The target is the DUF1059 domain-containing protein.

Target sequence: MKTMTCKQLGGTCDTEFHATSIEEMAELSKKHAMEMIKNGDEPHTKAMREMQELMHFPEGMNAWYENKRKTFDRLPHAEFK

Starting minibinder: SNERVTRALENIFFMMTKPGEINDPADAQRIIDDIRAAEGEEGITDELRQLLRESRERAEAMLRRLLQ

Computed backbone of the complex, before any changes:
């Protein structure tokens, strides 16, 4: 079990996610972002708009994701939660 | 109302993360229609409306490419 924050995954806040894979981290982050955006949170909405700009740079989106995978792989297991 | 925004956001995430899986112009058109419906929702913030508009424009560009 590893821990990453919303900020570490492209968001704007210190909310923590606990997951065993980068794929699970990304899913938790997506669900969090969708809930914040639906509730009118402007910082998460702006972050989503910025993430969409990466669509014009396919290598940029892939590089961003692989950077997050490398960060995840280097994290220690969180045993004191 | 909330359902329309949810559906649009799911489409936007799908388009952003798996664009190569949208190959049927009919699917691109459904995405456009879902986003447009959410754009018309009363009570959404200006920031969310801008997100929806920008995403619809991207989906419209995708449809144009698929029809070439």
């Amino acid at each position: 079990m590893k821990t990453m924050t919303c900020k570490q995954l492209g968001g704007t806040c210190d909310t923590e996610f606990h997951a065993t894979s980068i794929e699970e981290m990304a899913e938790l982050s997506k669900k969090h972002a969708m809930e914040m955006i639906k509730n009118g949170d402007e910082p998460h909405t702006k972050a989503m708009r910025e993430m969409q700009e990466l669509m014009h740079f396919p290598e940029g989106m892939n590089a961003w994701y692989e950077n997050k995978r490398k960060t995840f792989d280097r994290l220690p297991h969180a045993e004191f939660k | 109302s909330n359902e329309r925004v949810t559906r649009a956001l799911e489409n936007i995430f799908f388009m952003m993360t798996k664009p190569g899986e949208i190959n049927d112009p009919a699917d691109a058109q459904r995405i456009i229609d879902d986003i447009r419906a959410a754009e018309g929702e009363e009570g959404i913030t200006d920031e969310l409306r801008q997100l929806l508009r920008e995403s619809r424009e991207r989906a419209e560009a995708m449809l144009r490419r698929l029809l070439q």

Every structure and outcome described here comes from computational prediction, and none has been measured.

Q: What does R58F, in the binder's third helix, do to the starting design?

A: Predicted affinity is higher. R58 lay against target Q52 and formed a salt bridge with target E53, whereas F58 rests on target M55 and H56. A methionine and a histidine ring are good partners for an aromatic side chain, and probably repay the lost charge pair. This mutant becomes the current lead.

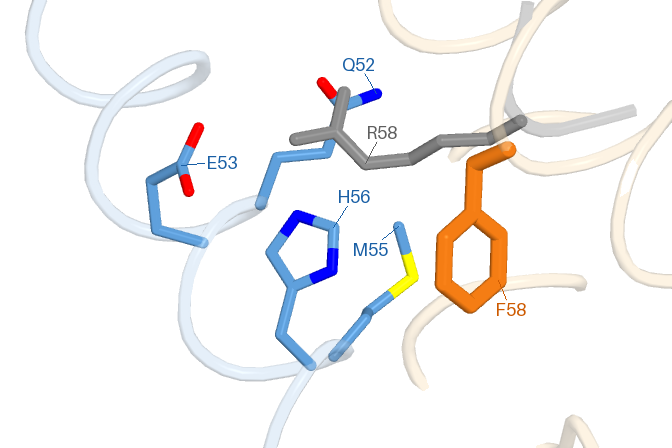
R58F beside target Q52, E53, M55 and H56, with the old side chain gray, the new one orange and target residues blue. The close-ups each come from a single predicted structure, whose polar contacts are dashed; the discussion ignores those that don't recur across predictions.

Q: How does F58M compare at the same position?

A: It ranks worse, so F58 stays. The methionine keeps target M55 but exchanges H56 for Q52, and binder Q50 gains a hydrogen bond to target R49. Hydrophobicity alone seems insufficient here, and the flat ring meeting H56 may be what matters.

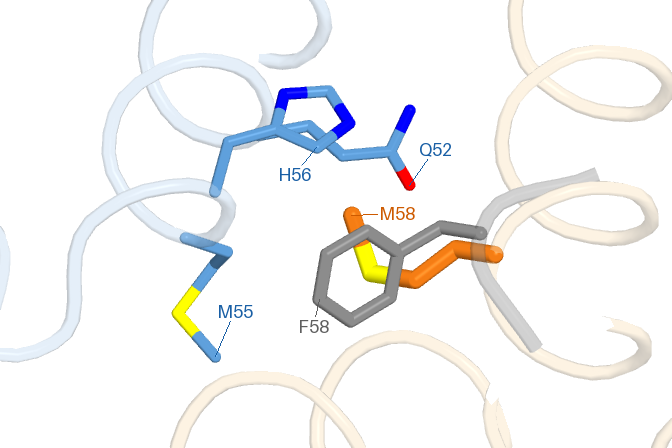
F58M with target Q52, M55 and H56.

Q: What happens with T6P, in the binder's first helix?

A: Predicted affinity is about the same, and the mutation is not kept. Proline touches target K38 but cannot make threonine's hydrogen bond to it. Either that bond is worth little, or new contacts compensate, among them a salt bridge from binder E10 to target K30.

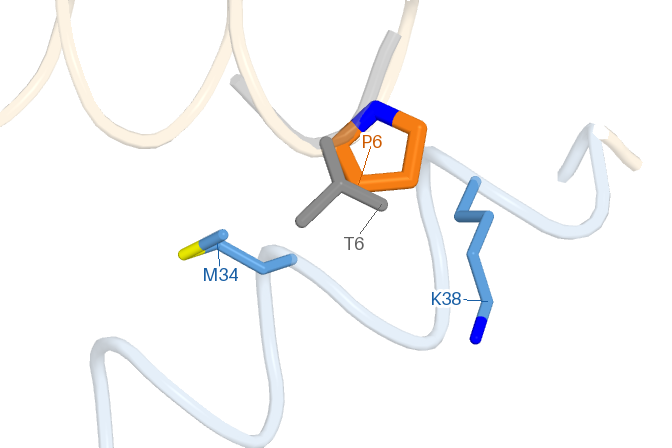
T6P with target M34 and K38.

Q: And T6L?

A: This mutant underperforms in silico, so T6 remains. Leucine gives up the hydrogen bond and leans on target M34 and K38, while binder N2 also reaches K38. Proline lost the same bond without penalty, so the extra bulk may be responsible, though the contacts do not settle it.

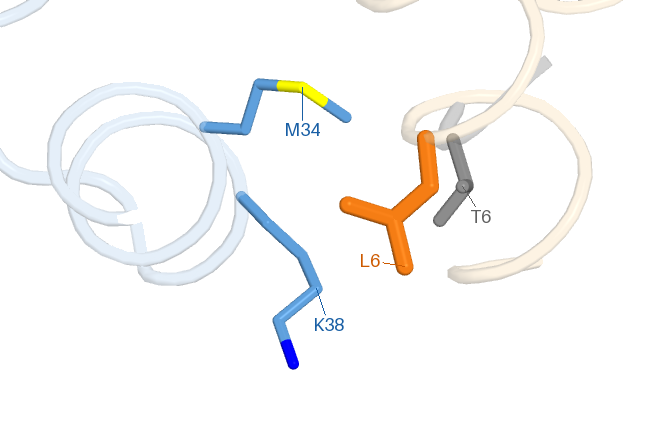
T6L with target M34 and K38.

Q: Back in the third helix, what follows from E54S?

A: The mutant is predicted to bind much more weakly and is dropped. E54 formed a salt bridge with target R49, but the short, neutral serine only grazes R49 and Q52. Binder E47 also loses some contact with R49, and binder M16 parts from target M48. The glutamate's reach and charge appear to anchor this region.

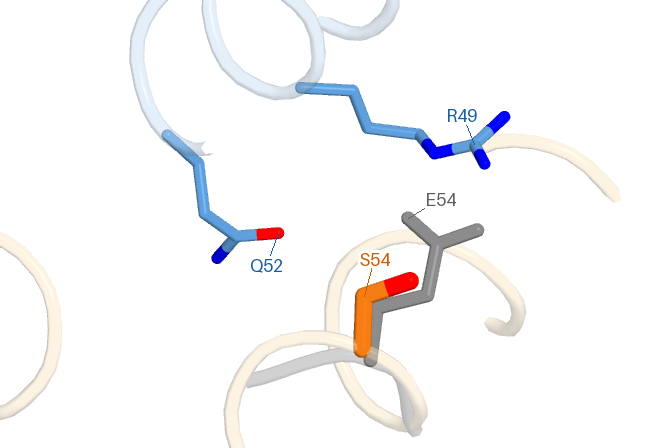
E54S with target R49 and Q52.

Q: How does the binder respond to L51F?

A: It ranks far worse, and L51 is retained. Leucine sits among target T45, M48 and the long side chain of R49. Phenylalanine keeps M48 and R49 but trades T45 for Q52, suggesting that the rigid ring cannot settle where leucine does.

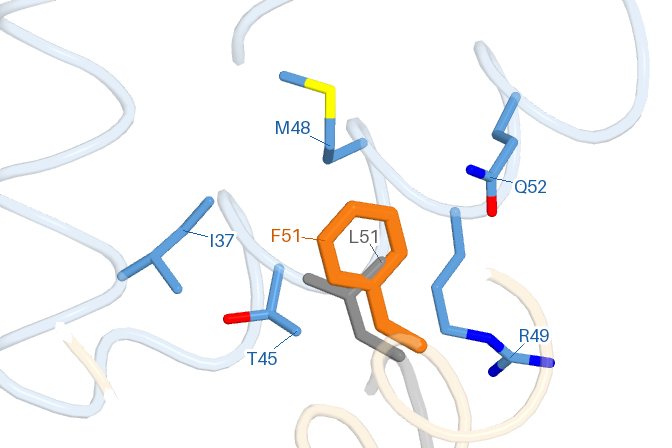
L51F with target I37, T45, M48, R49 and Q52.

Q: What is the effect of S55A, a turn further along?

A: It is expected to enhance affinity. Serine's hydrogen bond to target Q52 disappears, and alanine only brushes that residue. However, Q52 now hydrogen-bonds to the backbone of binder L51, while binder M15 meets target M55 and binder L48 meets target I37. A small side chain that favors helices may let the surfaces sit together better. The current lead now carries R58F+S55A.

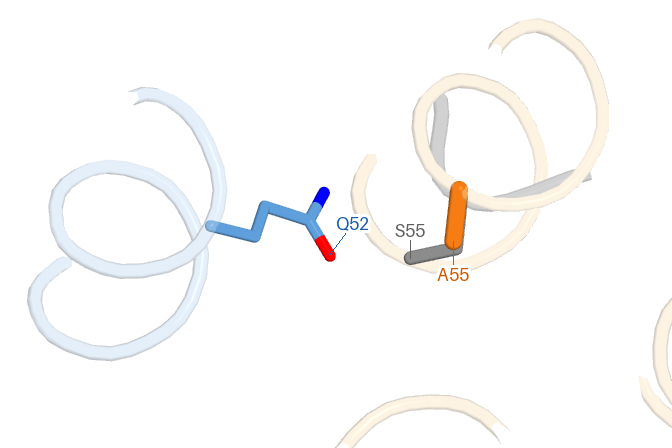
S55A with target Q52.

Q: What does L51F do with A55 in place?

A: Predicted affinity is lower than the current lead's, so leucine stays. The backbone hydrogen bond to target Q52 survives, but the ring again loses target T45, and binder M16 loses target M48. Seeing T45 lost in both backgrounds supports the idea of a shape mismatch.

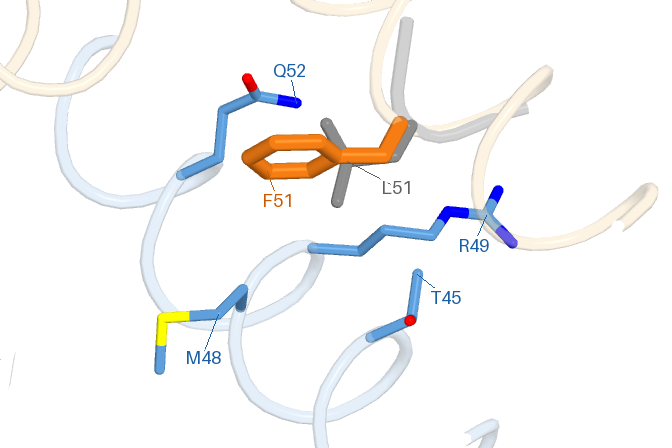
L51F in the A55 background, with target T45, M48, R49 and Q52.

Q: Where does L48A, also in the third helix, leave the design?

A: It ranks about level with the current lead and is not adopted. L48 rested against target I37, while alanine just skims target I37 and T45. Binder L51 picks up contact with I37, which may cover for the missing leucine.

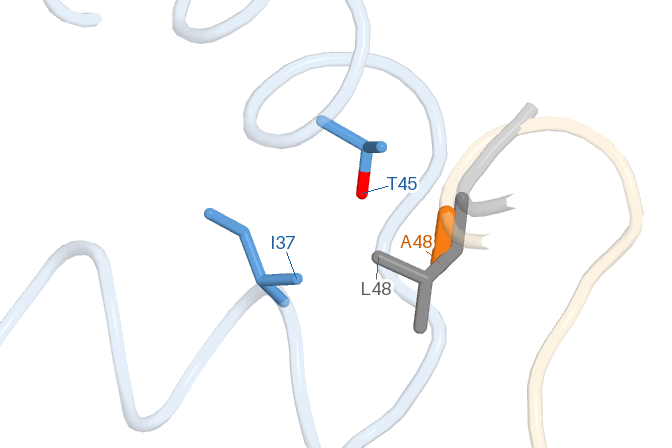
L48A with target I37 and T45.

Q: What comes of E47W, next door?

A: It underperforms by a wide margin in silico and is discarded. E47 lies along target E42, T45, K46 and R49, forming a salt bridge with R49 despite the nearby negative charge of E42. Tryptophan keeps these neighbors and hydrogen-bonds to E42, but the salt bridge goes, as does binder M16's contact with target M48. Bulk seems a poor substitute for charge on this polar patch.

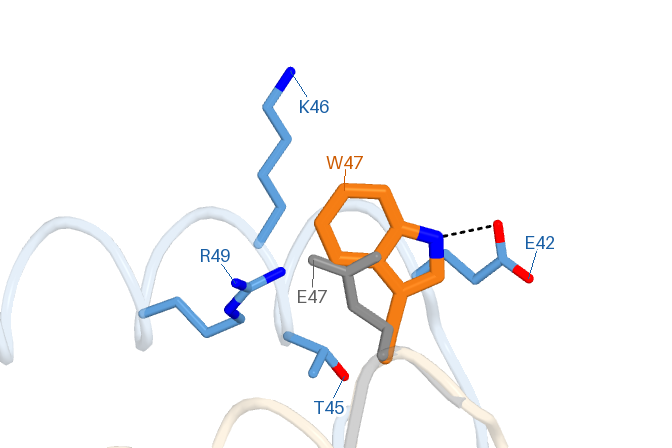
E47W with target E42, T45, K46 and R49.

Q: What about reversing the charge with E47R?

A: That is expected to reduce affinity, so E47 stays. Arginine forms a salt bridge with target E42 but brings a positive charge close to target R49. Binder M16 again loses target M48, and binder L51 loses target T45. Both replacements suggest that pairing with R49 matters more than satisfying E42.

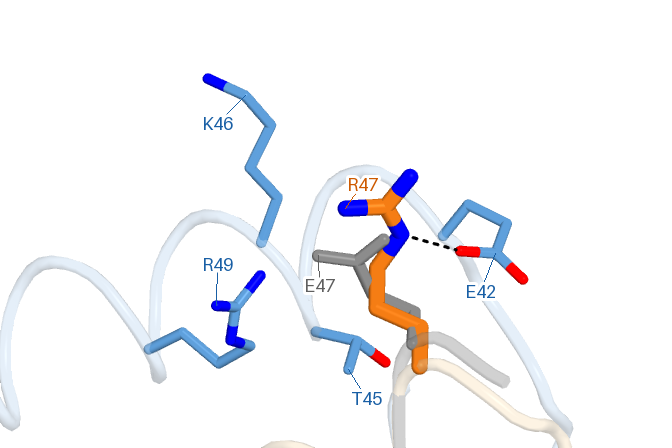
E47R with target E42, T45, K46 and R49.

Q: Returning to the first helix, how does L9Q fare?

A: Predicted affinity is far lower, and the mutant is set aside. L9 nestles against target M34 and I37, both nonpolar. Glutamine stays on M34 and hydrogen-bonds to its backbone, but lets go of I37, and binder E47 loses contact with target E42, T45 and K46. A polar amide probably suits this greasy patch poorly.

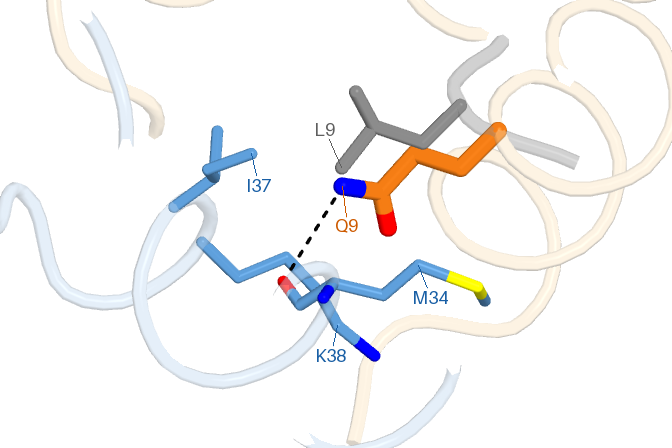
L9Q with target M34, I37 and K38.

Q: What does the neighboring mutation E10V change?

A: The ranking is essentially unchanged, and E10 is kept. Glutamate and valine both touch target M34, and binder T45 gains a contact with target E42. Position 10 apparently can do without its charge.

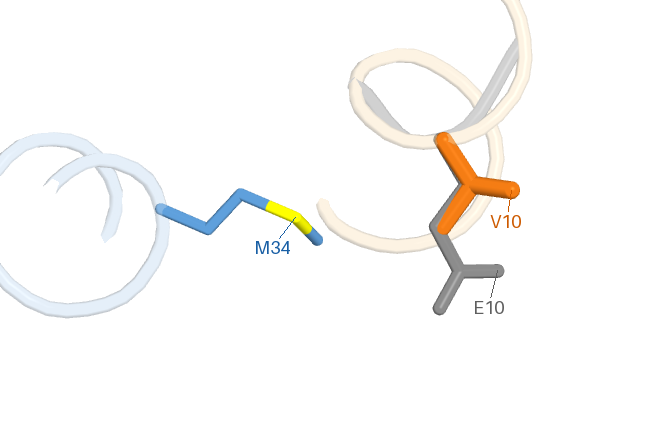
E10V with target M34.

Q: What happens when the third helix takes A55F?

A: The mutant is predicted to bind far more weakly, so A55 remains. Where alanine hardly reached target Q52, the ring presses on target Q52 and M55. Meanwhile binder M15 loses target M55, binder M16 loses target Q52, and binder L48 loses target I37. The large side chain may act as a wedge, consistent with alanine doing better than serine.

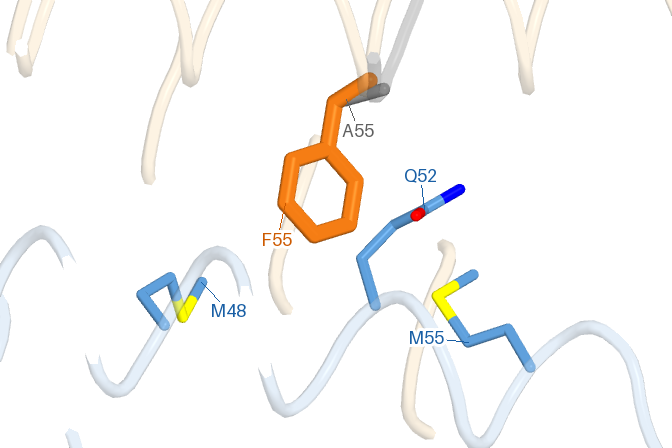
A55F with target M48, Q52 and M55.

Q: How does M16I, in the first helix, compare?

A: It ranks worse and is not carried forward. Both side chains contact target M48, M51, Q52, M55 and M61, so the contacts offer no explanation. Flexible methionine may simply mold to this methionine-rich surface better than branched isoleucine.

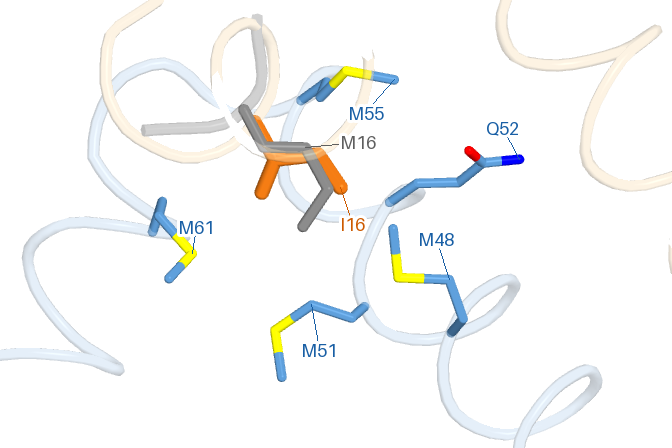
M16I with target M48, M51, Q52, M55 and M61.

Q: What is the result of L9Y?

A: It is expected to reduce affinity sharply, and L9 stays. Leucine's partners are target M34 and I37, but the tyrosine mutant cannot be placed reliably, so its contacts are unknown. Together with L9Q, this hints that the site prefers a nonpolar side chain of moderate size.

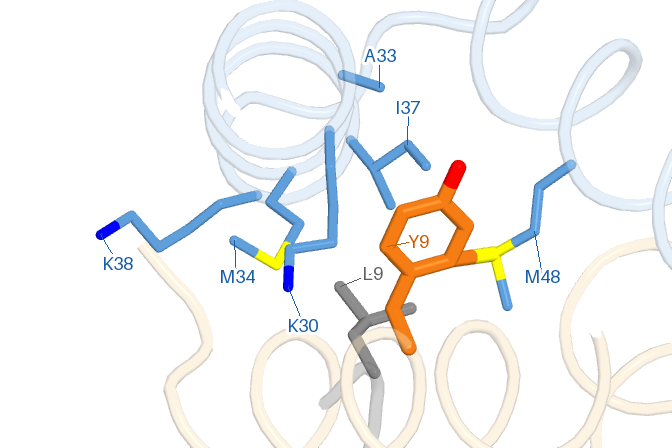
L9Y with target K30, A33, M34, I37, K38 and M48.

Q: And Q50R, in the third helix?

A: Predicted affinity barely moves, and Q50 is retained. Both residues lie against target R49, with arginine adding a like charge nearby. That repulsion seems to cost little, perhaps because the flexible side chain can turn its tip toward solvent.

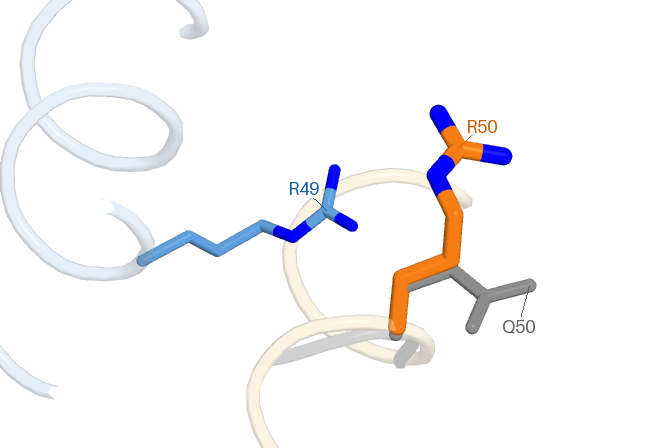
Q50R with target R49.

The best design overall is R58F+S55A, which ranks far better than the start and has a confidently predicted interface.

Final sequence: SNERVTRALENIFFMMTKPGEINDPADAQRIIDDIRAAEGEEGITDELRQLLREAREFAEAMLRRLLQ

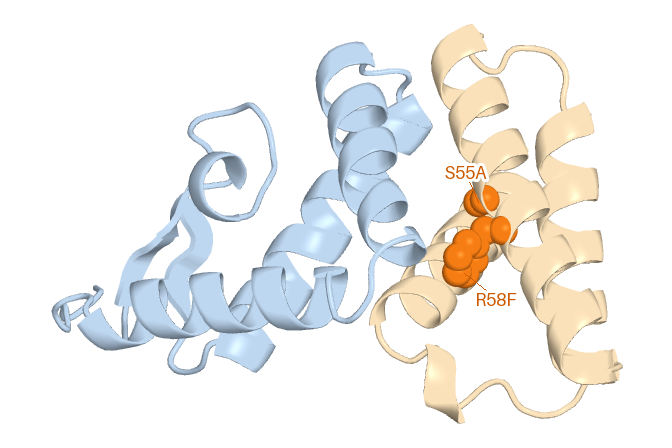
The final complex, with the target pale blue, the binder pale orange, and the side chains changed by R58F+S55A as orange spheres.

The predictions favor a binder that covers the target's methionine-rich surface with well-fitted nonpolar side chains. That means leucine at binder position 9 against target M34 and I37, methionine at 16 among target M48, M51, M55 and M61, leucine at 51 against target T45 and M48, and phenylalanine at 58 on target M55 and H56. Binder I12 and F13 also touch target M48, but their importance is untested.

Beside this surface, the predictions favor glutamates at binder positions 47 and 54, both paired with target R49, and a small alanine at 55 next to target Q52. Binder positions 10, 48 and 50 tolerate the substitutions tried, and position 6 accepts threonine or proline. The things to avoid are aromatic bulk at 9, 47, 51 or 55, a polar residue at 9, leucine at 6, isoleucine at 16, and the loss of either salt bridge to target R49.